Side-chain swaps in a minibinder against a Terriglobales deaminase

The binder covers an exposed β-strand on the reactive intermediate/imine deaminase from Terriglobales, along with part of a neighboring helix. This surface offers backbone groups for strand pairing, small nonpolar side chains, a phenylalanine and a patch of positive charge. All structures and binding verdicts here come from computation, and none from experiment.

Target sequence: MTVGESKGLPFSDGMLVGNTLYIAGQEGTDTNNKLLAGGIGPETQQALENIQNVVKAAGFELKDVVAVTVYLADIHEFGDMNKVYRSVMPDPKPARATVQVAALVNNARIEISAIAVKGK

Starting binder, 63 residues: MEEYTITIERDEDGNLNVTAKGKDFVVPVTIPDPNATVEVLAVIVERDEDGNVTFVDLLLRAS

The two are predicted to dock like this:
Amino acid sequence: MTVGESKGLPFSDGMLVGNTLYIAGQEGTDTNNKLLAGGIGPETQQALENIQNVVKAAGFELKDVVAVTVYLADIHEFGDMNKVYRSVMPDPKPARATVQVAALVNNARIEISAIAVKGK
Amino acid sequence: MEEYTITIERDEDGNLNVTAKGKDFVVPVTIPDPNATVEVLAVIVERDEDGNVTFVDLLLRAS
């Protein structure tokens, strides 16, 4: 089952396999698929909101996210990214990897993928 | 302070699979670039007052 088709990307936002939701990398793009201005802060906020939208569309909750991968264009922006991340992501114990990569599509500052698992 | 093992393996599809494993956490990441190499920058672990992991982050630089 695919999720997030309202964005005009029918195969890209999420895949539900059993009780596990695989969320494709989300950048800080608005509903018109335009990257938000303002750099790492606004982009992180929007990317996480896009993750949340995929989660909710699949009938999951953000607290069901068990693994997150954050891709950064510049690892020196980790602190600013992390400030926004902590303000949005709920507690419980997420596993996260943060990876500086050579480049992201659209010259984005951040891309976030995630895995959610519905409770037993 | 925090004890963990880092495993870095390239699979048959060319993906670079990196795992940080401690006694009570596991953080896997896949870098789908057959030419990438990776540098582990840090493993950050936060715990509550009872010692339970409340947050873990594996920081990498891929190049």
């Amino acid at each position: 089952m695919t999720v997030g088709e309202s964005k005009g990307l029918p195969f890209s936002d999420g895949m539900l396999v059993g009780n596990t939701l695989y969320i494709a990398g989300q950048e800080g793009t608005d509903t018109n698929n335009k990257l938000l201005a303002g750099g790492i802060g606004p982009e992180t906020q929007q990317a996480l909101e896009n993750i949340q939208n995929v989660v909710k569309a699949a009938g999951f909750e953000l607290k069901d996210v068990v693994a997150v991968t954050v891709y950064l264009a510049d690892i020196h922006e980790f602190g600013d990214m992390n400030k926004v991340y902590r303000s949005v992501m709920p507690d419980p114990k997420p596993a996260r990897a943060t990876v500086q990569v050579a480049a992201l599509v659209n010259n984005a500052r951040i891309e976030i993928s995630a895995i959610a698992v519905k409770g037993k | 302070m925090e004890e963990y093992t880092i495993t870095i393996e390239r699979d048959e599809d060319g993906n670079l699979n990196v795992t940080a494993k401690g006694k009570d956490f596991v953080v896997p990441v896949t870098i789908p670039d057959p030419n990438a190499t990776v540098e582990v920058l840090a493993v950050i672990v936060e715990r509550d007052e009872d010692g339970n992991v409340t947050f873990v982050d594996l920081l990498l630089r891929a190049s």

In the starting model, binder strand 5 pairs with target R96, T98 and Q100 through the backbone of V56, L58, L60 and A62. Binder strand 3 rests V27 and V29 on target A97, while strand 4 sets I44 against target F78 and E46 against target R86. Every swap is in the binder, and each step is compared with the running best, initially the starting design.

Step 1 is L59F+A62D, both on strand 5. L59 lies against target F78 and T98, and A62 shares a backbone hydrogen bond with target Q100. The pair is computed to be strongly unfavorable, and no reliable bound arrangement emerges. The rigid ring may crowd F78, or the new charge may suit the strand's end poorly, but the effects cannot be separated.

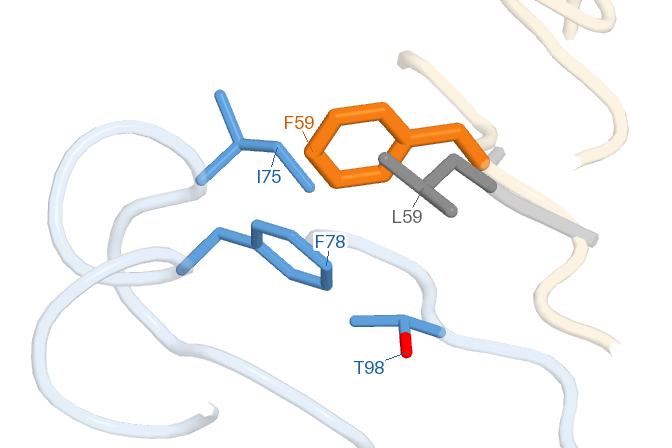
L59F beside target I75, F78 and T98, with the old side chain gray, the new one orange and target residues blue. Each close-up shows one of several predicted models, with close polar atoms joined by dashes; the text goes by what most predictions agree on, which may be fewer bonds.

Step 2 tries L58M+A62R. L58, midway along strand 5, pairs with the backbone of target R96 and T98 and covers A97, while binder A62 pairs with target Q100. This too is computed to be strongly unfavorable, leaving the binder's placement uncertain. Either long, flexible side chain could disturb the fit of the paired strands.

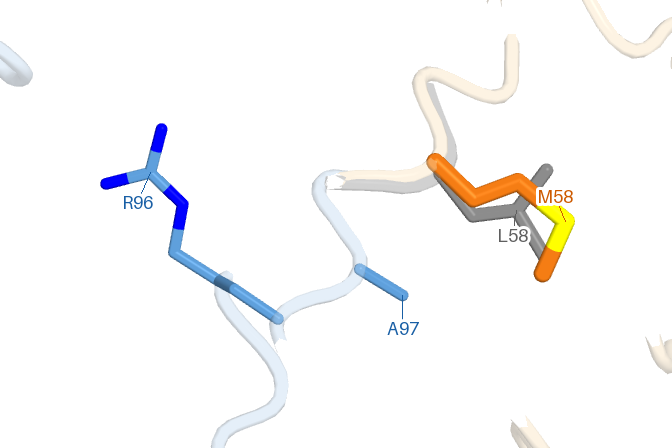
L58M with target R96 and A97.

Step 3 makes the single swap L60M. The leucine touches target V99, and its backbone bonds to target T98 and Q100. The change is computed to be about neutral and is not kept. Methionine makes the same contacts, which suggests that V99 accepts more than one nonpolar shape.

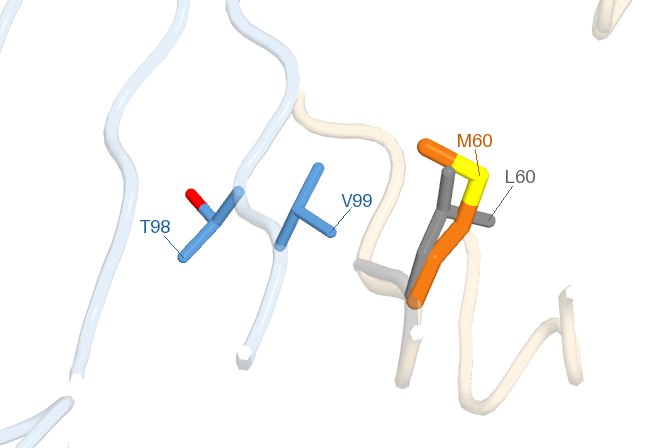
L60M with target T98 and V99.

Step 4 is D57Q. On strand 5, D57 lies against target R96, forms a salt bridge with it, and hydrogen bonds to target T98, including its backbone. The swap is computed to be unfavorable. The binder has no dependable placement, plausibly because glutamine can hydrogen bond but has no charge to complement the arginine.

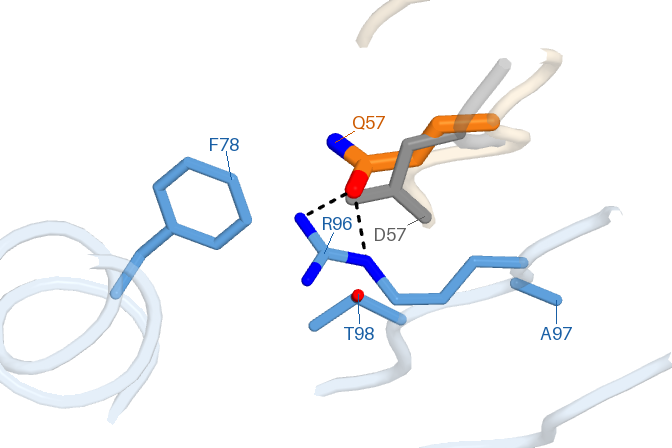
D57Q among target F78, R96, A97 and T98.

Step 5 combines L60V+A62S. L60 contacts target V99, and both old residues pair with the target backbone, L60 at T98 and Q100 and A62 at Q100. The computed effect is roughly neutral, so the starting design stays. These contacts persist, although binder V27 loses touch with target A97. Backbone pairing seems to tolerate these compact side chains.

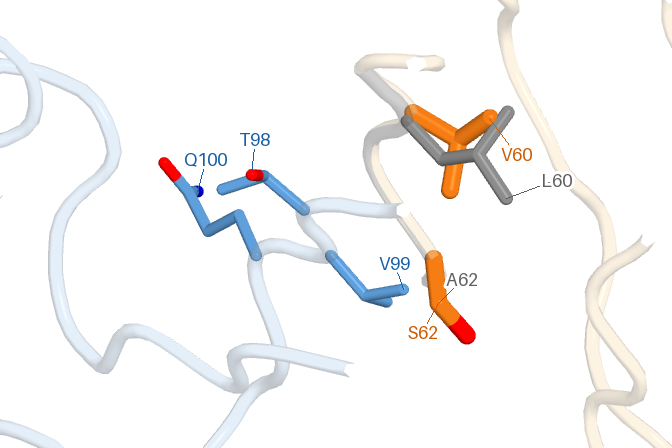
L60V+A62S with target T98, V99 and Q100.

Step 6, D57W, replaces the aspartate that links target R96 and T98. It is computed to be highly unfavorable, with no trustworthy model of the complex. Tryptophan removes the charge and probably adds too much bulk for a site occupied by a short polar group.

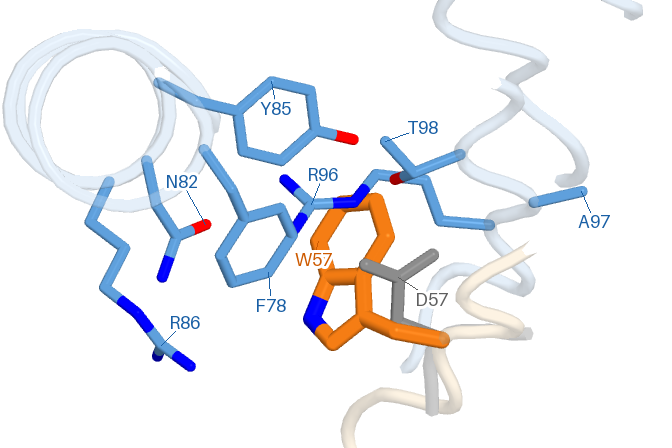
D57W laid onto the earlier design's pose, with target F78, N82, Y85, R86, R96, A97 and T98.

Step 7 is V56I+D57S. V56 touches target A95 and pairs with the backbone of target R96, the salt-bridge partner of binder D57. Together the swaps are computed to be strongly unfavorable, and the binding mode is unresolved. Loss of the carboxylate would fit the earlier results at position 57, though the larger isoleucine may also contribute.

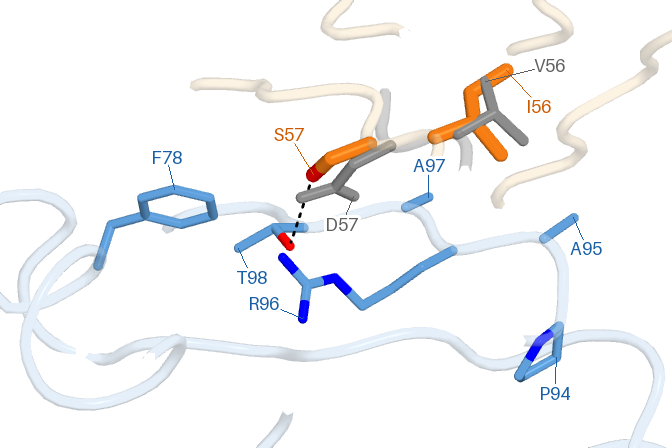
V56I+D57S with target F78, P94, A95, R96, A97 and T98.

Step 8 makes V29S+L59T. V29 on strand 3 rests on target A97, and L59 on strand 5 meets target F78 and T98. The pair is computed to be strongly favorable and becomes the running best. S29 only grazes A97, while T59 sits against target I75 and F78. Binder V27 gains contact with target R96, and binder D57 reaches F78 but loses its bond to the T98 backbone. Smaller side chains may let the surfaces settle together, although neither swap can be credited alone.

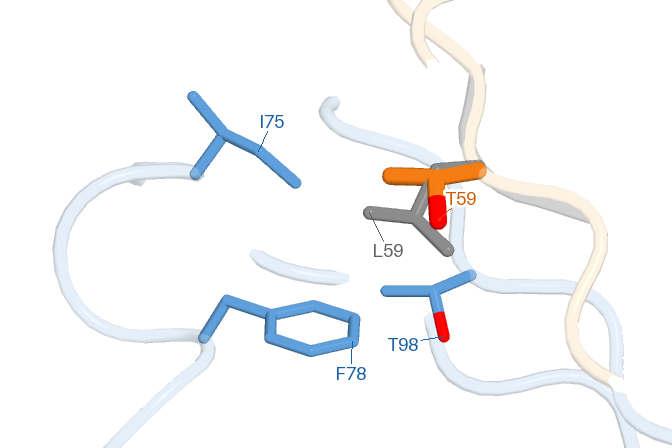
L59T with target I75, F78 and T98.

Step 9 adds V27I+L58M to that design. V27 touches target R96 and A97, and L58 covers A97 from within the paired strand. The result is computed to be unfavorable. I27 keeps only A97, and M58 holds its backbone bonds but no longer packs there. Binder T59 also leaves target F78, and binder R61 leaves target Q100. The larger or longer replacements may upset a close fit around the alanine.

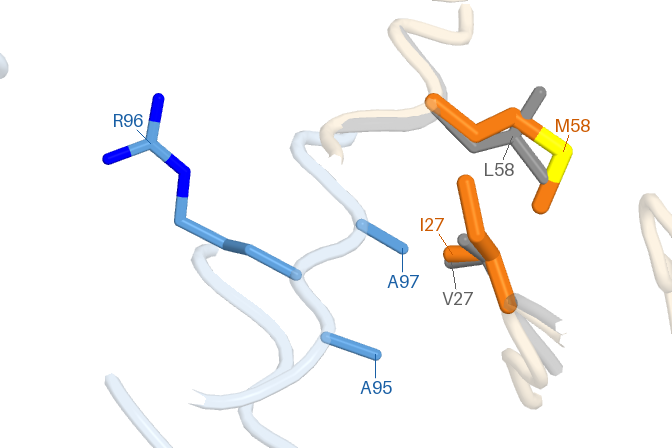
V27I+L58M with target A95, R96 and A97.

Step 10 is F55G, on strand 5, where the ring lies against target R86 and R96. Removing it is computed to be very unfavorable, and the binder cannot be placed reliably. Glycine offers the arginines no side chain and may also loosen the strand.

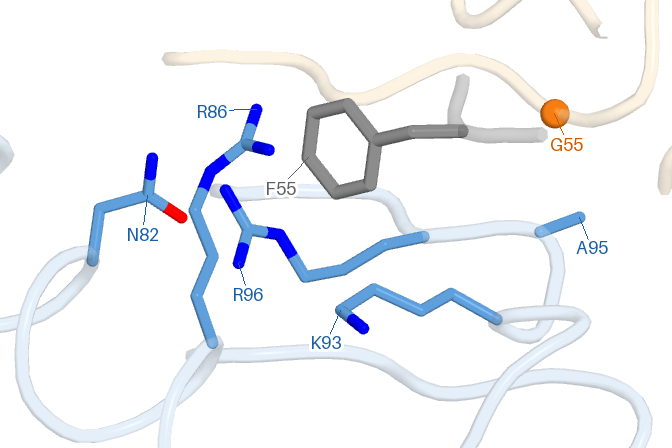
F55G laid onto the earlier design's pose, with target N82, R86, K93, A95 and R96.

Step 11 revisits L60M, now alongside S29 and T59. L60 still touches target V99 and pairs with target T98 and Q100. This time the swap is computed to be favorable, and it joins the running best. Methionine has the same partners, so the contacts do not explain the gain. The contrast with step 3 suggests that a swap's value depends on its surroundings.

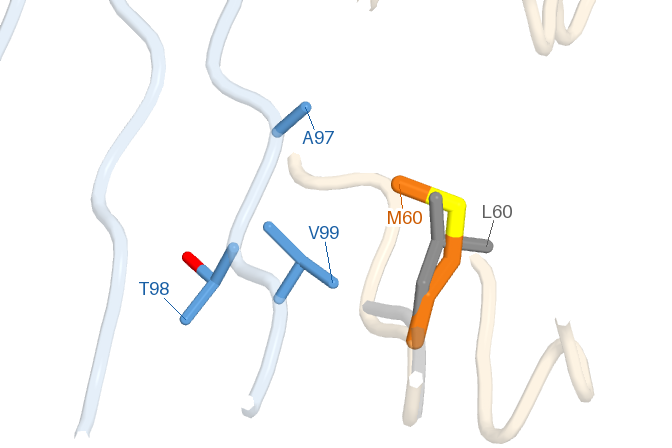
L60M with target A97, T98 and V99.

Step 12 tries D57A. The aspartate now touches target F78 and R96, with a salt bridge to R96 and a hydrogen bond to target T98. Alanine is computed to be strongly unfavorable and yields no convincing complex. Such a small residue is unlikely to clash, which points to the missing polar interactions as the cause.

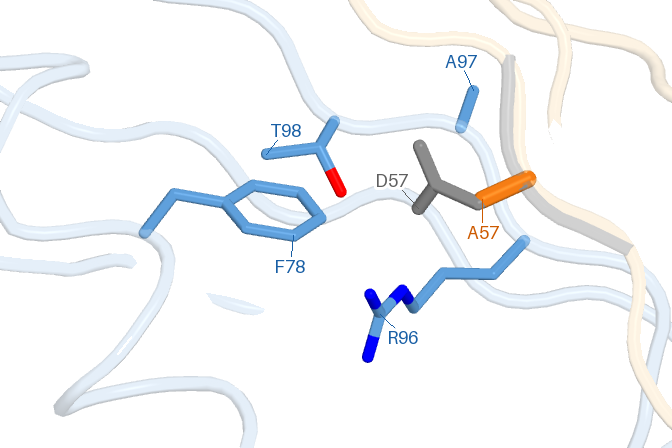
D57A laid onto the earlier design's pose, with target F78, R96, A97 and T98.

Step 13 is P32F, in the loop after strand 3, where proline rests on target Y71 in the running best. The swap is computed to be highly unfavorable, with the bound position left in doubt. Proline may hold the loop in a shape that fits the tyrosine, whereas phenylalanine frees the backbone and needs more room.

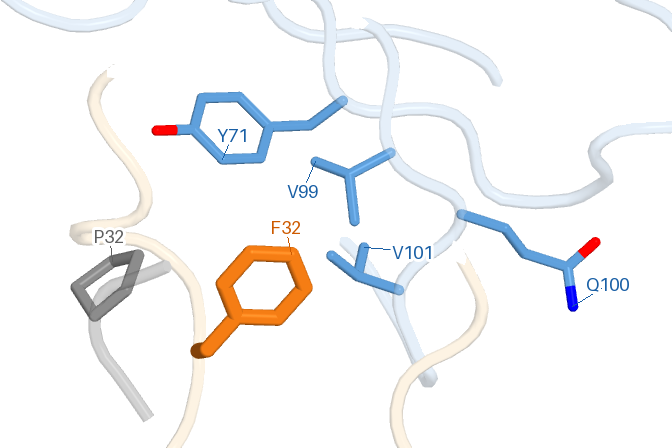
P32F laid onto the earlier design's pose, with target Y71, V99, Q100 and V101.

Step 14, M60K, changes the residue that covers target V99 and pairs with target T98 and Q100. It is computed to be strongly unfavorable, and no reliable arrangement is found. Leucine, valine and methionine all pack here, so the likely problem is a charge placed against a nonpolar surface.

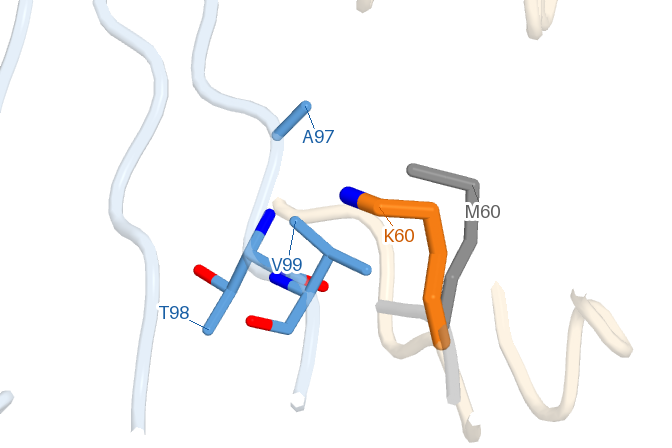
M60K laid onto the earlier design's pose, with target A97, T98 and V99.

Step 15 combines F55Q+M60L. F55 contacts target R86 and R96, and M60 lies over target V99. The combination is computed to be very unfavorable, without a clear binding mode. Leucine undoes the gain of step 11, but earlier designs dock with it, so trading the ring for a neutral amide probably adds to the cost.

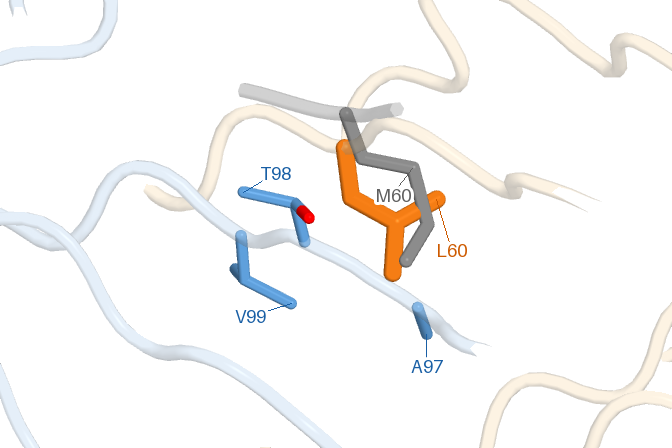
M60L with target A97, T98 and V99.

Step 16 is V27Q. In the running best, this strand 3 valine spans target A95, R96 and A97. Glutamine is computed to be strongly unfavorable, and the complex becomes uncertain. A longer, polar side chain likely fits poorly over the alanines, whose methyl groups cannot satisfy an amide.

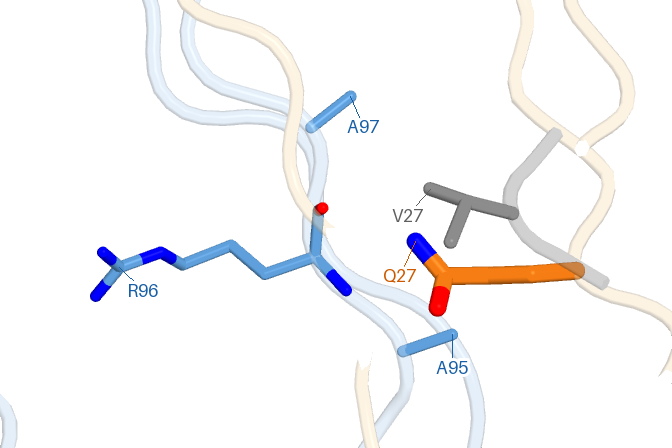
V27Q laid onto the earlier design's pose, with target A95, R96 and A97.

Step 17 makes F55E, replacing the ring that lies on target R86 and R96. The swap is computed to be favorable and is carried forward. E55 forms a salt bridge with R86 and rests against target K93. Meanwhile binder E46 loses its own bridge to R86, and binder I44 and D57 leave target F78. A well-placed negative charge may more than repay the loss of the ring, which glycine and glutamine have no charge to do.

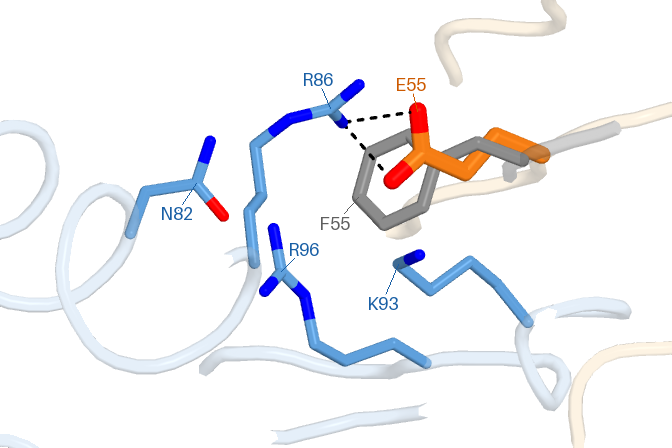
F55E with target N82, R86, K93 and R96.

Step 18 is A62L, near the binder's C-terminus, where alanine pairs with the backbone of target Q100. It is computed to be strongly unfavorable. Leucine keeps that bond and adds packing on target V99 and V101, while binder D57 gains contact with target F78 and a hydrogen bond to target T98. However, binder P28, I31 and P32 lose target A67, V99 and Y71, respectively. The added bulk seems to displace strand 3 and its loop, at a cost greater than the local gain.

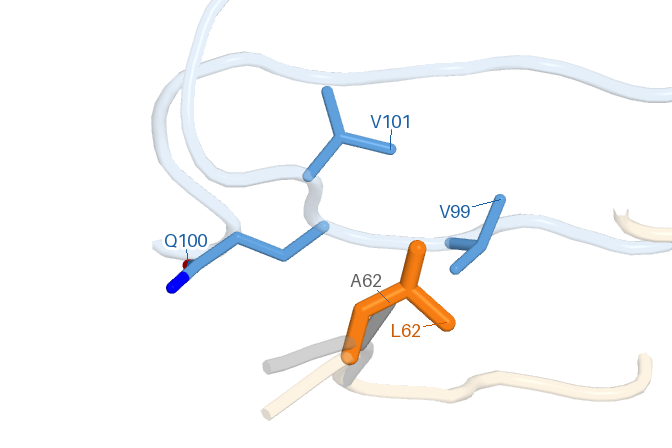
A62L with target V99, Q100 and V101.

Step 19 tries E55W+A62M. E55 bridges to target R86 and touches target K93, and A62 pairs with target Q100. The swaps are computed to be highly unfavorable, giving no dependable placement. Tryptophan cannot form the salt bridge, and methionine may crowd its neighbors as leucine appears to, so either could be responsible.

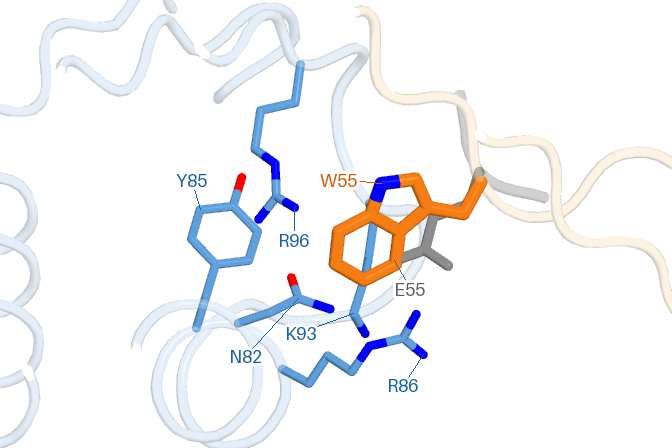
E55W with target N82, Y85, R86, K93 and R96.

The best design overall comes from step 17 and carries V29S+F55E+L59T+M60, where the methionine comes from the L60M swap. It is computed to be far more favorable than the start, and its interface is predicted with confidence.

Final binder: MEEYTITIERDEDGNLNVTAKGKDFVVPSTIPDPNATVEVLAVIVERDEDGNVTEVDLTMRAS

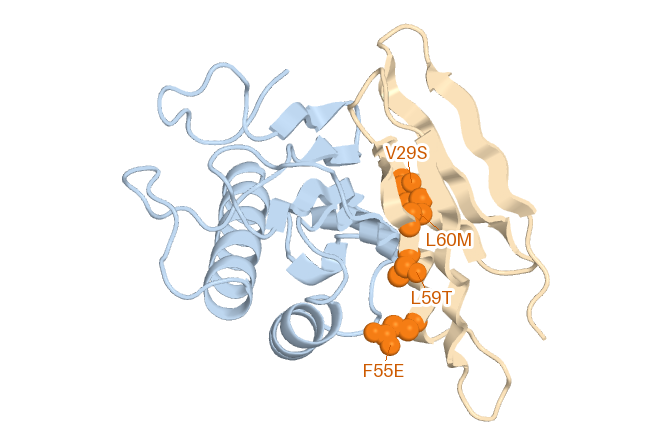
The whole final complex, with the target pale blue, the binder pale orange and the side chains that differ from the start as orange spheres.

Against this target, the predictions favor a binder strand that pairs with target R96, T98 and Q100 through positions 56, 58, 60 and 62. Its side chains suit nonpolar partners: binder V56 on target A95, L58 on target A97 and M60 on target V99. Position 62 does best small, as alanine or perhaps serine. Acidic residues complement the positive patch, with binder D57 meeting target R96 and binder E55 meeting target R86. Phenylalanine is a workable but less favored choice at 55.

Beside that strand, the predictions favor keeping binder V27 over target A95 to A97, and binder P28, I31 and P32 against target A67, V99 and Y71. The small polar residues S29 and T59 are favored as a pair, although neither is a clear contact in the final model. The changes to avoid, by these predictions, are replacing the aspartate at 57, putting lysine at 60 or glutamine at 27, stripping the side chain from 55, and adding bulk at 32 or 62, even where that bulk makes new contacts of its own.